# A nanobody against KhpA, substitution by substitution

An aspartate, flanked on its strand by a valine and a leucine, put a negative charge in an otherwise greasy stretch of our site. The target was KhpA, an RNA-binding protein from Verrucomicrobiae, possibly just one domain of it.

Target sequence: MQAFLEFVVKELVDEPEAVSVTPAERGGLTVYEVRVARQDAGKIIGRRGGTIQAIRSVLQVGAAKAGRRCTVDLVEDDLVEDK

Starting nanobody: QVQLVESGGGLVQAGGSLRLSCAVSGRTFSTLPAGWFRQAPGKEREFVATINLILGLILYADSVKGRFTISRDTAKNMVFLQMNSLKIEDTALYYCAVGRGLLSPYPDDEAFMDYWGQGTQVTVSS

Predicted complex (target, then binder):
Amino acid sequence: MQAFLEFVVKELVDEPEAVSVTPAERGGLTVYEVRVARQDAGKIIGRRGGTIQAIRSVLQVGAAKAGRRCTVDLVEDDLVEDK
Amino acid sequence: QVQLVESGGGLVQAGGSLRLSCAVSGRTFSTLPAGWFRQAPGKEREFVATINLILGLILYADSVKGRFTISRDTAKNMVFLQMNSLKIEDTALYYCAVGRGLLSPYPDDEAFMDYWGQGTQVTVSS
């Protein structure tokens, strides 16, 4: 699942070298946390989240077949906000 | 480092109103999903409301629908909870929370919130 997500995300962004996918456990669910360069976030989200939800749908089909619960989300870690 | 500070709690008579504020500091996107949770004495913390502007999503717990309104001021990076028609059972410590995932799949689950305030007490008297 992780390698699949890395491949798909790297194909969608302008800076594939900034892409990372890290599994995290949340409430009995494996969340693949995707990080991209800031200017690439919109390419992963898509209009009203349509792109990332499509990725989730493909992932959910594979996970259900394997009897696992997982999903994907785009995460934005710590930036200090300028005032 | 993200910090959340709630304010606006206090003592209010049943039927009254309060407005809670949550100031989100640190360098975060103001579009990160945000929500309010509450914990009454002797109970587990429960979901109250969540807002995700990217998804156009606002959700409320059934117990507060029609009485509470969540909103954001993205320019000031603040989250609000307007509480009207307060009931005694609304008495709780109210927490503001923000997730680092932009498109959290379970917006009402506290396991998907990453940053929490210390809470502000709301006490509703008869």

Every structure and binding effect here came from computation, and none from measurement. Numbering ran sequentially along each chain, without an antibody scheme. A script made each candidate from the working design, the best so far. We began with a 126-residue nanobody that could not be reliably placed on the target.

## p.Thr28Ser + p.Arg100His + p.Phe112Trp

Predicted affinity diminished relative to the working design. The candidate trimmed a side chain in CDR1, the first binding loop, and removed a charge and enlarged a ring in CDR3. Neither version had a dependable placement, so contacts could not explain the decline.

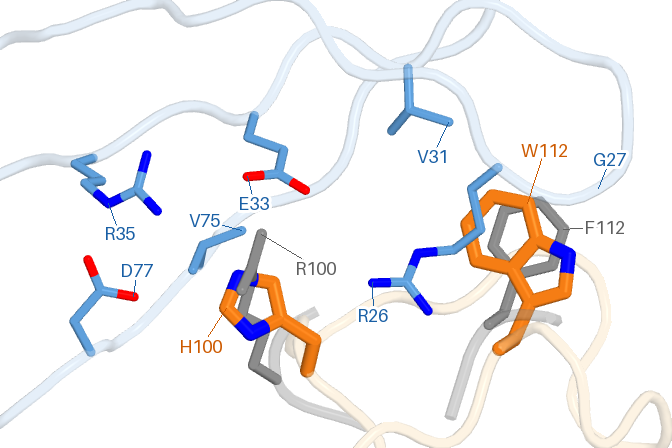
Substitutions p.Arg100His + p.Phe112Trp, with old side chains gray, new ones orange and target residues, including Arg26, Val31 and Glu33, blue. In every panel, a dashed line is a polar contact in that particular model; the description keeps to bonds found in a majority of the models.

## p.Thr28Arg + p.Phe29Ser + p.Ile54Val

With these applied, binding was expected to stay about the same. CDR1 became more polar and CDR2 lost a methyl group, but the nanobody's position remained uncertain. We kept the starting sequence.

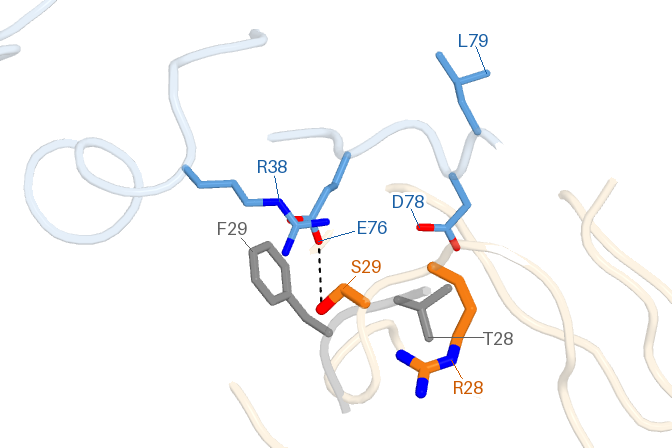
Substitutions p.Thr28Arg + p.Phe29Ser, with target Arg38, Glu76 and Asp78.

## p.Phe29Leu + p.Leu55Val + p.Pro105Ile

In this variant, the modelled association was about as strong as before. Contacts could now be read: Leu29 in CDR1 rested against target Glu76 and Val80, Val55 in CDR2 found no lasting partner, and Ile105 in CDR3 grazed target Arg56. That was not enough to displace the working design.

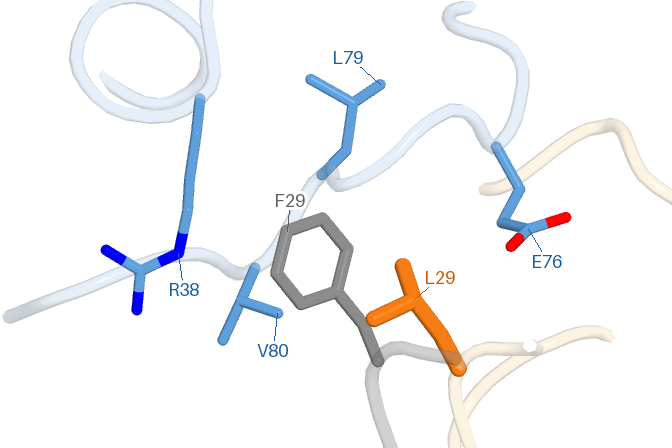
Substitution p.Phe29Leu, with target Glu76 and Val80.

## p.Arg100Ile + p.Ala111Asp + p.Asp114Gln

These changes hurt predicted binding. They removed two charges from CDR3 and introduced another, with no trustworthy complex to show which mattered.

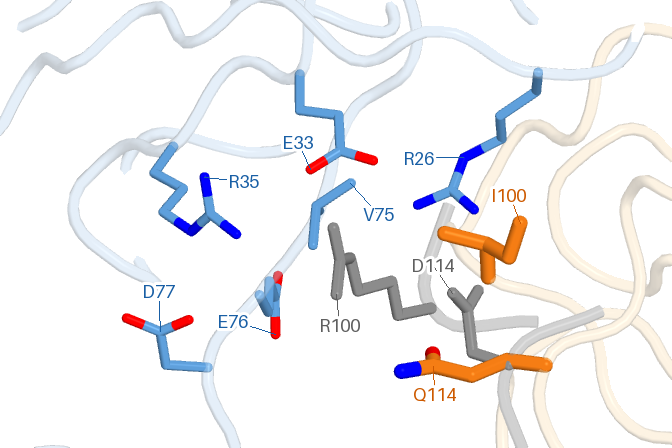
Substitutions p.Arg100Ile + p.Asp114Gln, with target Arg26, Glu33 and Val75.

## p.Arg100Met + p.Phe112Trp + p.Asp114Asn

Computed affinity fell below that of the working design. Two charged CDR3 residues became neutral and a ring grew, but the placement stayed unresolved, as did the cause.

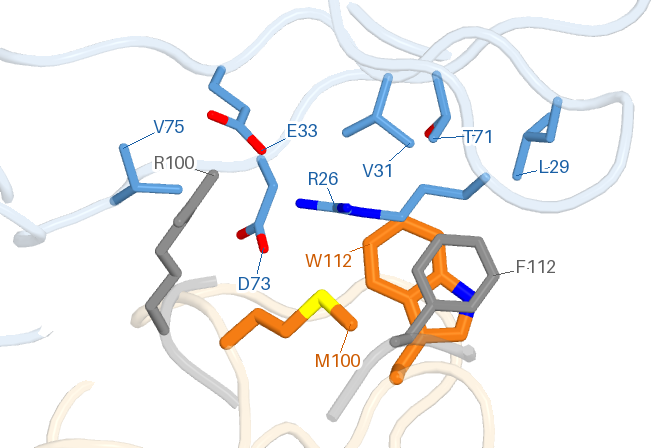
Substitutions p.Arg100Met + p.Phe112Trp, with target Arg26, Val31 and Val75.

## p.Leu55Pro + p.Leu102Asn

With this pair, the hold on the target was expected to weaken. Proline restricted the CDR2 backbone and asparagine made a CDR3 position polar, though no reliable structure tied either to the loss.

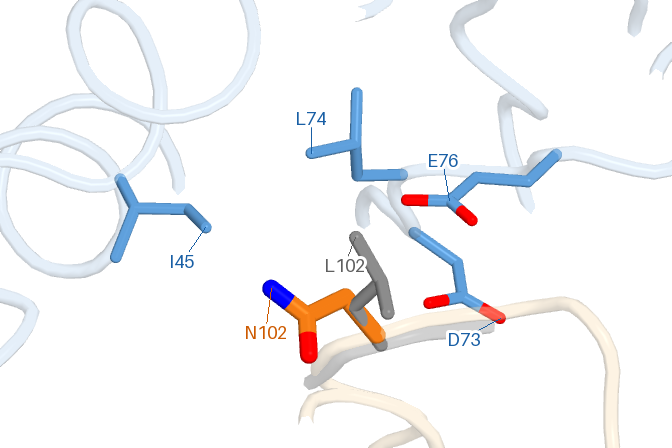
Substitution p.Leu102Asn, with target Ile45 and Leu74.

## p.Gly26Leu + p.Leu103Gly + p.Phe112Tyr

In this variant, modelled binding was weaker. CDR1 gained a side chain, while CDR3 lost one and acquired a hydroxyl. Again we had no credible contacts to interpret.

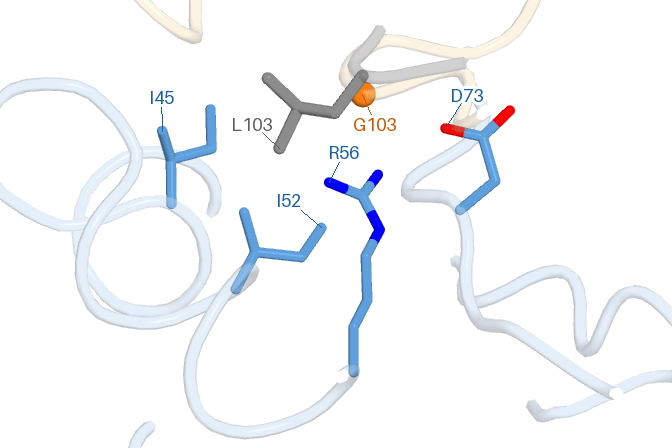
Substitution p.Leu103Gly, with target Ile45, Ile52 and Arg56.

## p.Thr28Arg + p.Leu103Asn + p.Pro105Glu

These changes helped predicted binding, and the candidate became the working design. An interface emerged where there had been no clear one. In CDR3, the backbone of Asn103 hydrogen-bonded to target Asp73, our opening aspartate. Glu105 formed a salt bridge with Arg56 on a target helix and a hydrogen bond with target Thr71.

In CDR1, Arg28 lay against target Arg38, an awkward meeting of like charges. The CDR3 pair therefore seemed the likelier source of the gain, although neither was tested alone.

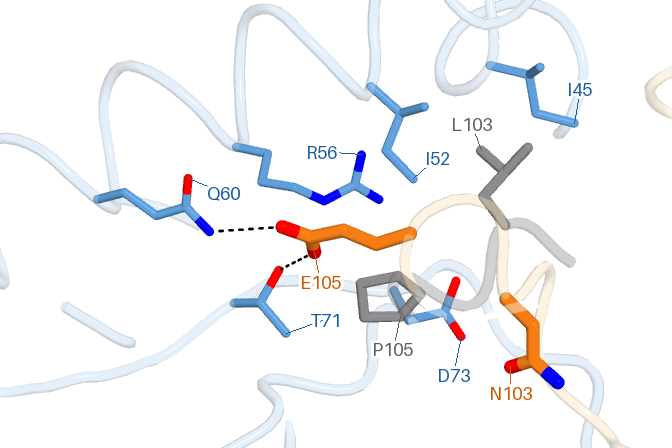
Substitutions p.Leu103Asn + p.Pro105Glu, with target Arg56, Thr71 and Asp73.

## p.Arg28Glu + p.Leu102Lys + p.Asn103Tyr

Predicted affinity dropped sharply, and the nanobody lost its defined placement. Leu102 had nestled against target Ile45 and Ile52 while its backbone bonded to target Asp73 and Leu74. A charged lysine plausibly suited that greasy patch poorly, and tyrosine may have crowded it. Any benefit from Glu28 complementing target Arg38 was hidden.

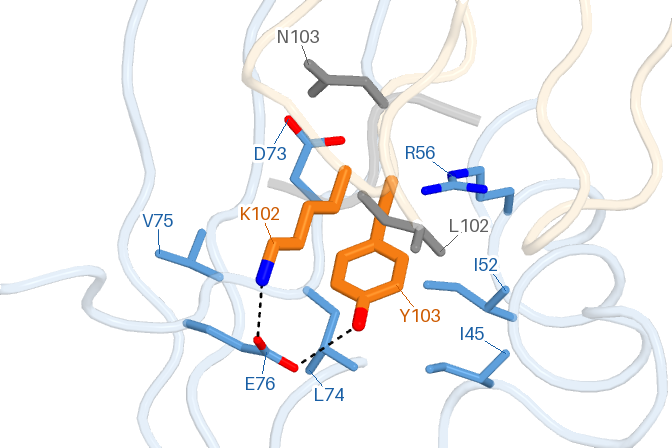
Substitutions p.Leu102Lys + p.Asn103Tyr, with target Ile45, Ile52 and Leu74.

## p.Phe29Ser + p.Pro107Ile + p.Phe112Trp

With these applied, binding was expected to strengthen greatly, and we carried all three forward. Phe29 had lacked a steady partner, whereas Ser29 made a backbone hydrogen bond to target Glu76. Trp112 kept phenylalanine's contacts with target Arg26 and Val31, and its larger ring also reached target Thr71. Position 107 in CDR3 stayed uninvolved.

Elsewhere, binder Ile54, Leu55 and Arg100 settled against target Ile45, Gln53 and Val75, respectively. The backbone bonds from positions 102 and 103 to target Asp73 disappeared, as did Glu105's bond to target Thr71. Both Ser29 and Trp112 had appeared earlier in candidates that made no gain, so any benefit probably depended on context.

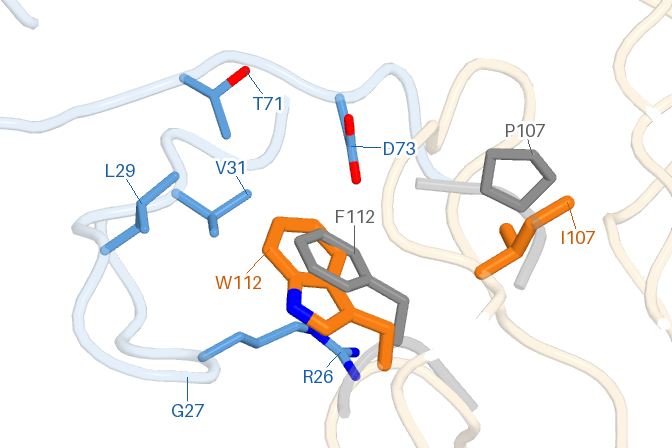
Substitutions p.Pro107Ile + p.Phe112Trp, with target Arg26, Val31 and Thr71.

## p.Leu55Ile + p.Ser104Thr + p.Ala111Phe

In this variant, the modelled association was far weaker. Thr104 preserved serine's hydrogen bond to target Asp73, but Ile55 lost leucine's contact with target Gln53, and Phe111 lost alanine's backbone bond to target Arg26. Binder Arg100 also gave up its salt bridge to target Asp77. New contacts, including a salt bridge from binder Asp109 to target Arg26, evidently did not compensate.

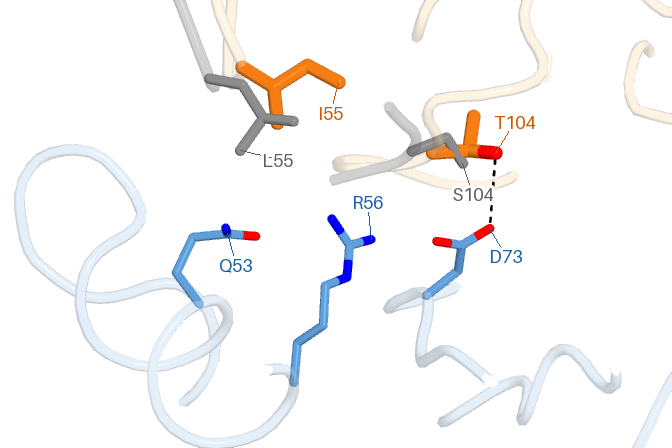
Substitutions p.Leu55Ile + p.Ser104Thr, with target Gln53, Arg56 and Asp73.

## p.Leu102Arg + p.Trp112Phe + p.Met113Phe

These CDR3 changes badly hurt predicted binding. Arg102 kept the backbone pairing with target Leu74, but its side chain left that residue for target Ile45 and Glu76. Phe112 no longer reached target Thr71, and position 113 still only brushed target Arg26. Binder Ser104 lost its bond to target Asp73, suggesting a disturbance along the loop.

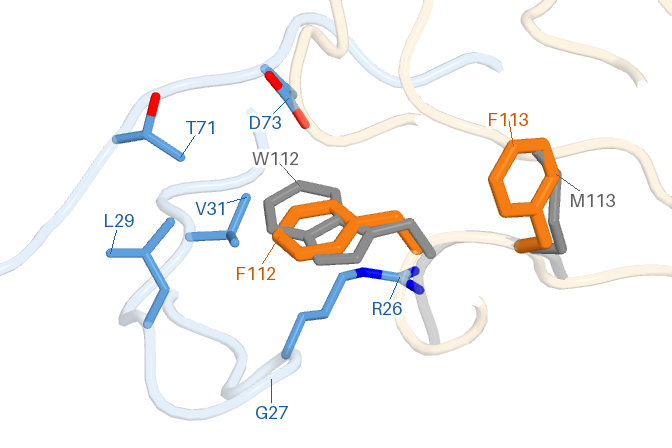
Substitutions p.Trp112Phe + p.Met113Phe, with target Arg26, Val31 and Thr71.

## p.Asn103Leu + p.Tyr106His + p.Trp112Phe

Computed affinity fell far below that of the working design. By now, the Asn103 side chain had been hydrogen-bonding to target Gln53 and the backbone of target Val72 and Leu74. Leucine offered more hydrophobic contact but could not supply those bonds. His106, like tyrosine, lay against target Leu29, while Phe112 touched that leucine but lost target Thr71. Both CDR2 contacts, from Ile54 and Leu55, also went.

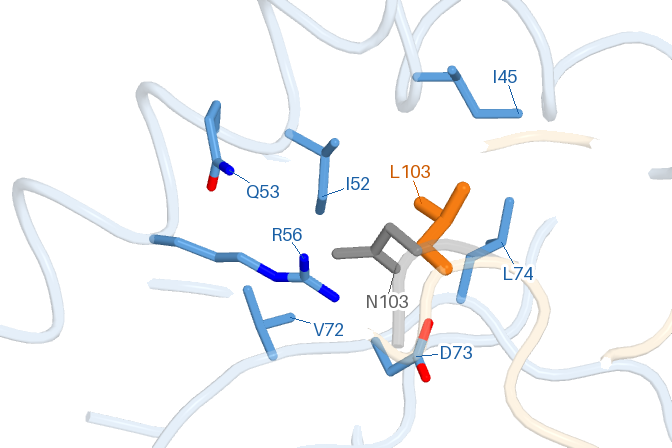
Substitution p.Asn103Leu, with target Gln53, Val72 and Leu74.

## p.Arg27Lys + p.Leu102Glu + p.Tyr115Lys

With these applied, binding was expected to weaken severely. No dependable complex remained. Arg27 in CDR1 and Tyr115 in CDR3 had only skimmed the target's acidic loop around Asp78, whereas Leu102 had sat against target Leu74. Putting a carboxylate on that hydrophobic surface was the likeliest culprit.

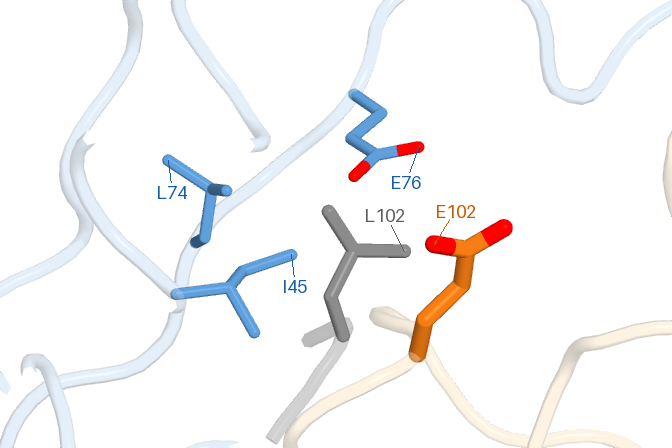
Substitution p.Leu102Glu, with target Ile45, Leu74 and Glu76.

## p.Arg100Ile + p.Tyr106His

In this variant, modelled binding was stronger, and it became the working design. Arg100 had formed salt bridges with target Glu33 and Asp77, but close to the positive target Arg26 and Arg35. Isoleucine shed both attraction and repulsion, keeping the contact with target Val75 and the backbone pairing with target Glu76.

A neutral side chain may have suited this mixed-charge surface, though Ile100 had also featured in a weaker candidate before the interface took shape. Meanwhile, His106 only grazed target Leu29, Glu105 gained a hydrogen bond to target Gln53, and Ile54 left target Ile45. Credit belonged to the pair.

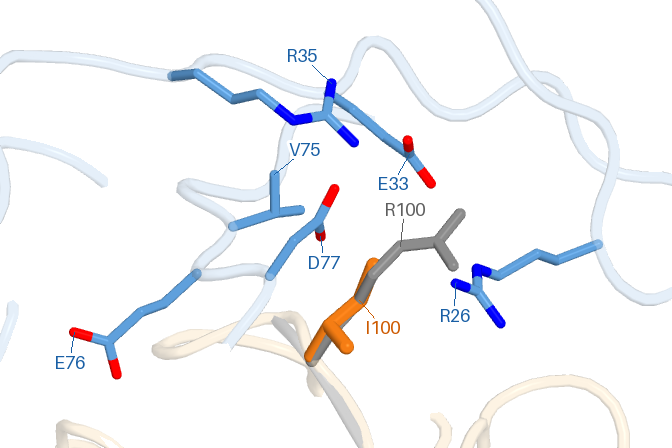
Substitution p.Arg100Ile, with target Arg26, Glu33, Arg35 and Val75.

## p.Asn103Leu + p.Trp112Phe

These two reversions greatly hurt predicted binding. Leu103 lay against target Ile45 and Ile52 but forfeited asparagine's side-chain hydrogen bonds, and Phe112 again fell short of target Thr71. Binder Leu55 and Glu105 both let go of target Gln53. The result implicated at least one of the two reversions without separating them.

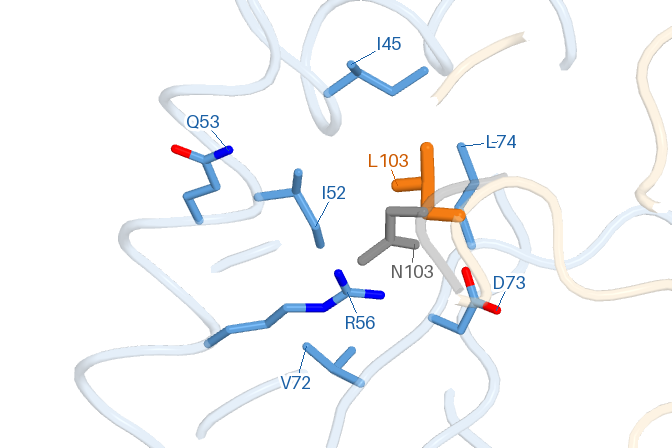
Substitution p.Asn103Leu, with target Ile45, Ile52, Gln53 and Leu74.

## p.Gly26Tyr + p.Leu102Val + p.Glu105Leu

Predicted affinity diminished steeply, and the placement became uncertain. Gly26 in CDR1 had made no lasting contact. Valine was perhaps too short to span target Ile45 and Leu74 as Leu102 had, and Leu105 could not reproduce glutamate's bonds to target Arg56 and Gln53.

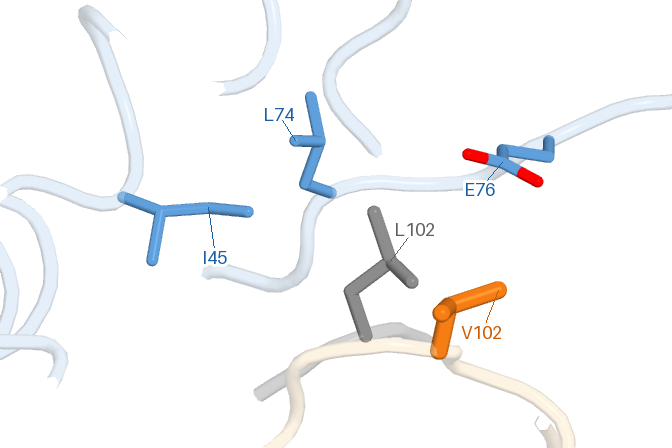
Substitution p.Leu102Val, with target Ile45 and Leu74.

## The final design

The best design overall carried p.Thr28Arg + p.Phe29Ser + p.Arg100Ile + p.Leu103Asn + p.Pro105Glu + p.Tyr106His + p.Pro107Ile + p.Phe112Trp. It had a confidently modelled interface and far better predicted binding than the start.

Final sequence: QVQLVESGGGLVQAGGSLRLSCAVSGRRSSTLPAGWFRQAPGKEREFVATINLILGLILYADSVKGRFTISRDTAKNMVFLQMNSLKIEDTALYYCAVGIGLNSEHIDDEAWMDYWGQGTQVTVSS

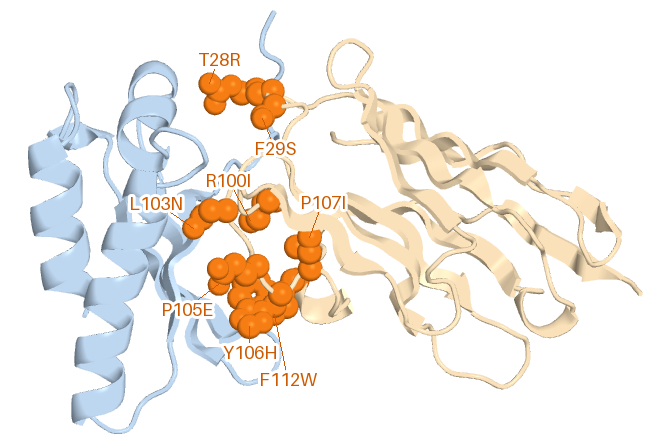
The whole final complex, with the target pale blue, the binder pale orange and side chains differing from the start as orange spheres.

## What the target wanted

The predictions favored a CDR3 lying along the target strand from Thr71 to Val75, with binder positions 100 and 102 pairing backbone to backbone with target Glu76 and Leu74. They favored hydrophobic side chains there: isoleucine over target Val75, and leucine against target Ile45 and Leu74.

Next came a polar run, with binder Asn103 bonding to the target's backbone and Gln53, Ser104 to target Asp73, and Glu105 to target Arg56 and Gln53. At position 112, the large tryptophan ring covered target Arg26, Leu29, Val31 and Thr71. Support came from binder Ala111 and Asp114 at target Arg26, Ser29 at target Glu76, Leu55 at target Gln53, and framework Val2 at target Asp78.

Because substitutions always came in groups, the cautions were inferences too. The predictions favored avoiding charged, polar or shorter replacements for Leu102, hydrophobic replacements for Asn103 or Glu105, bulk at position 111, and a smaller ring at position 112.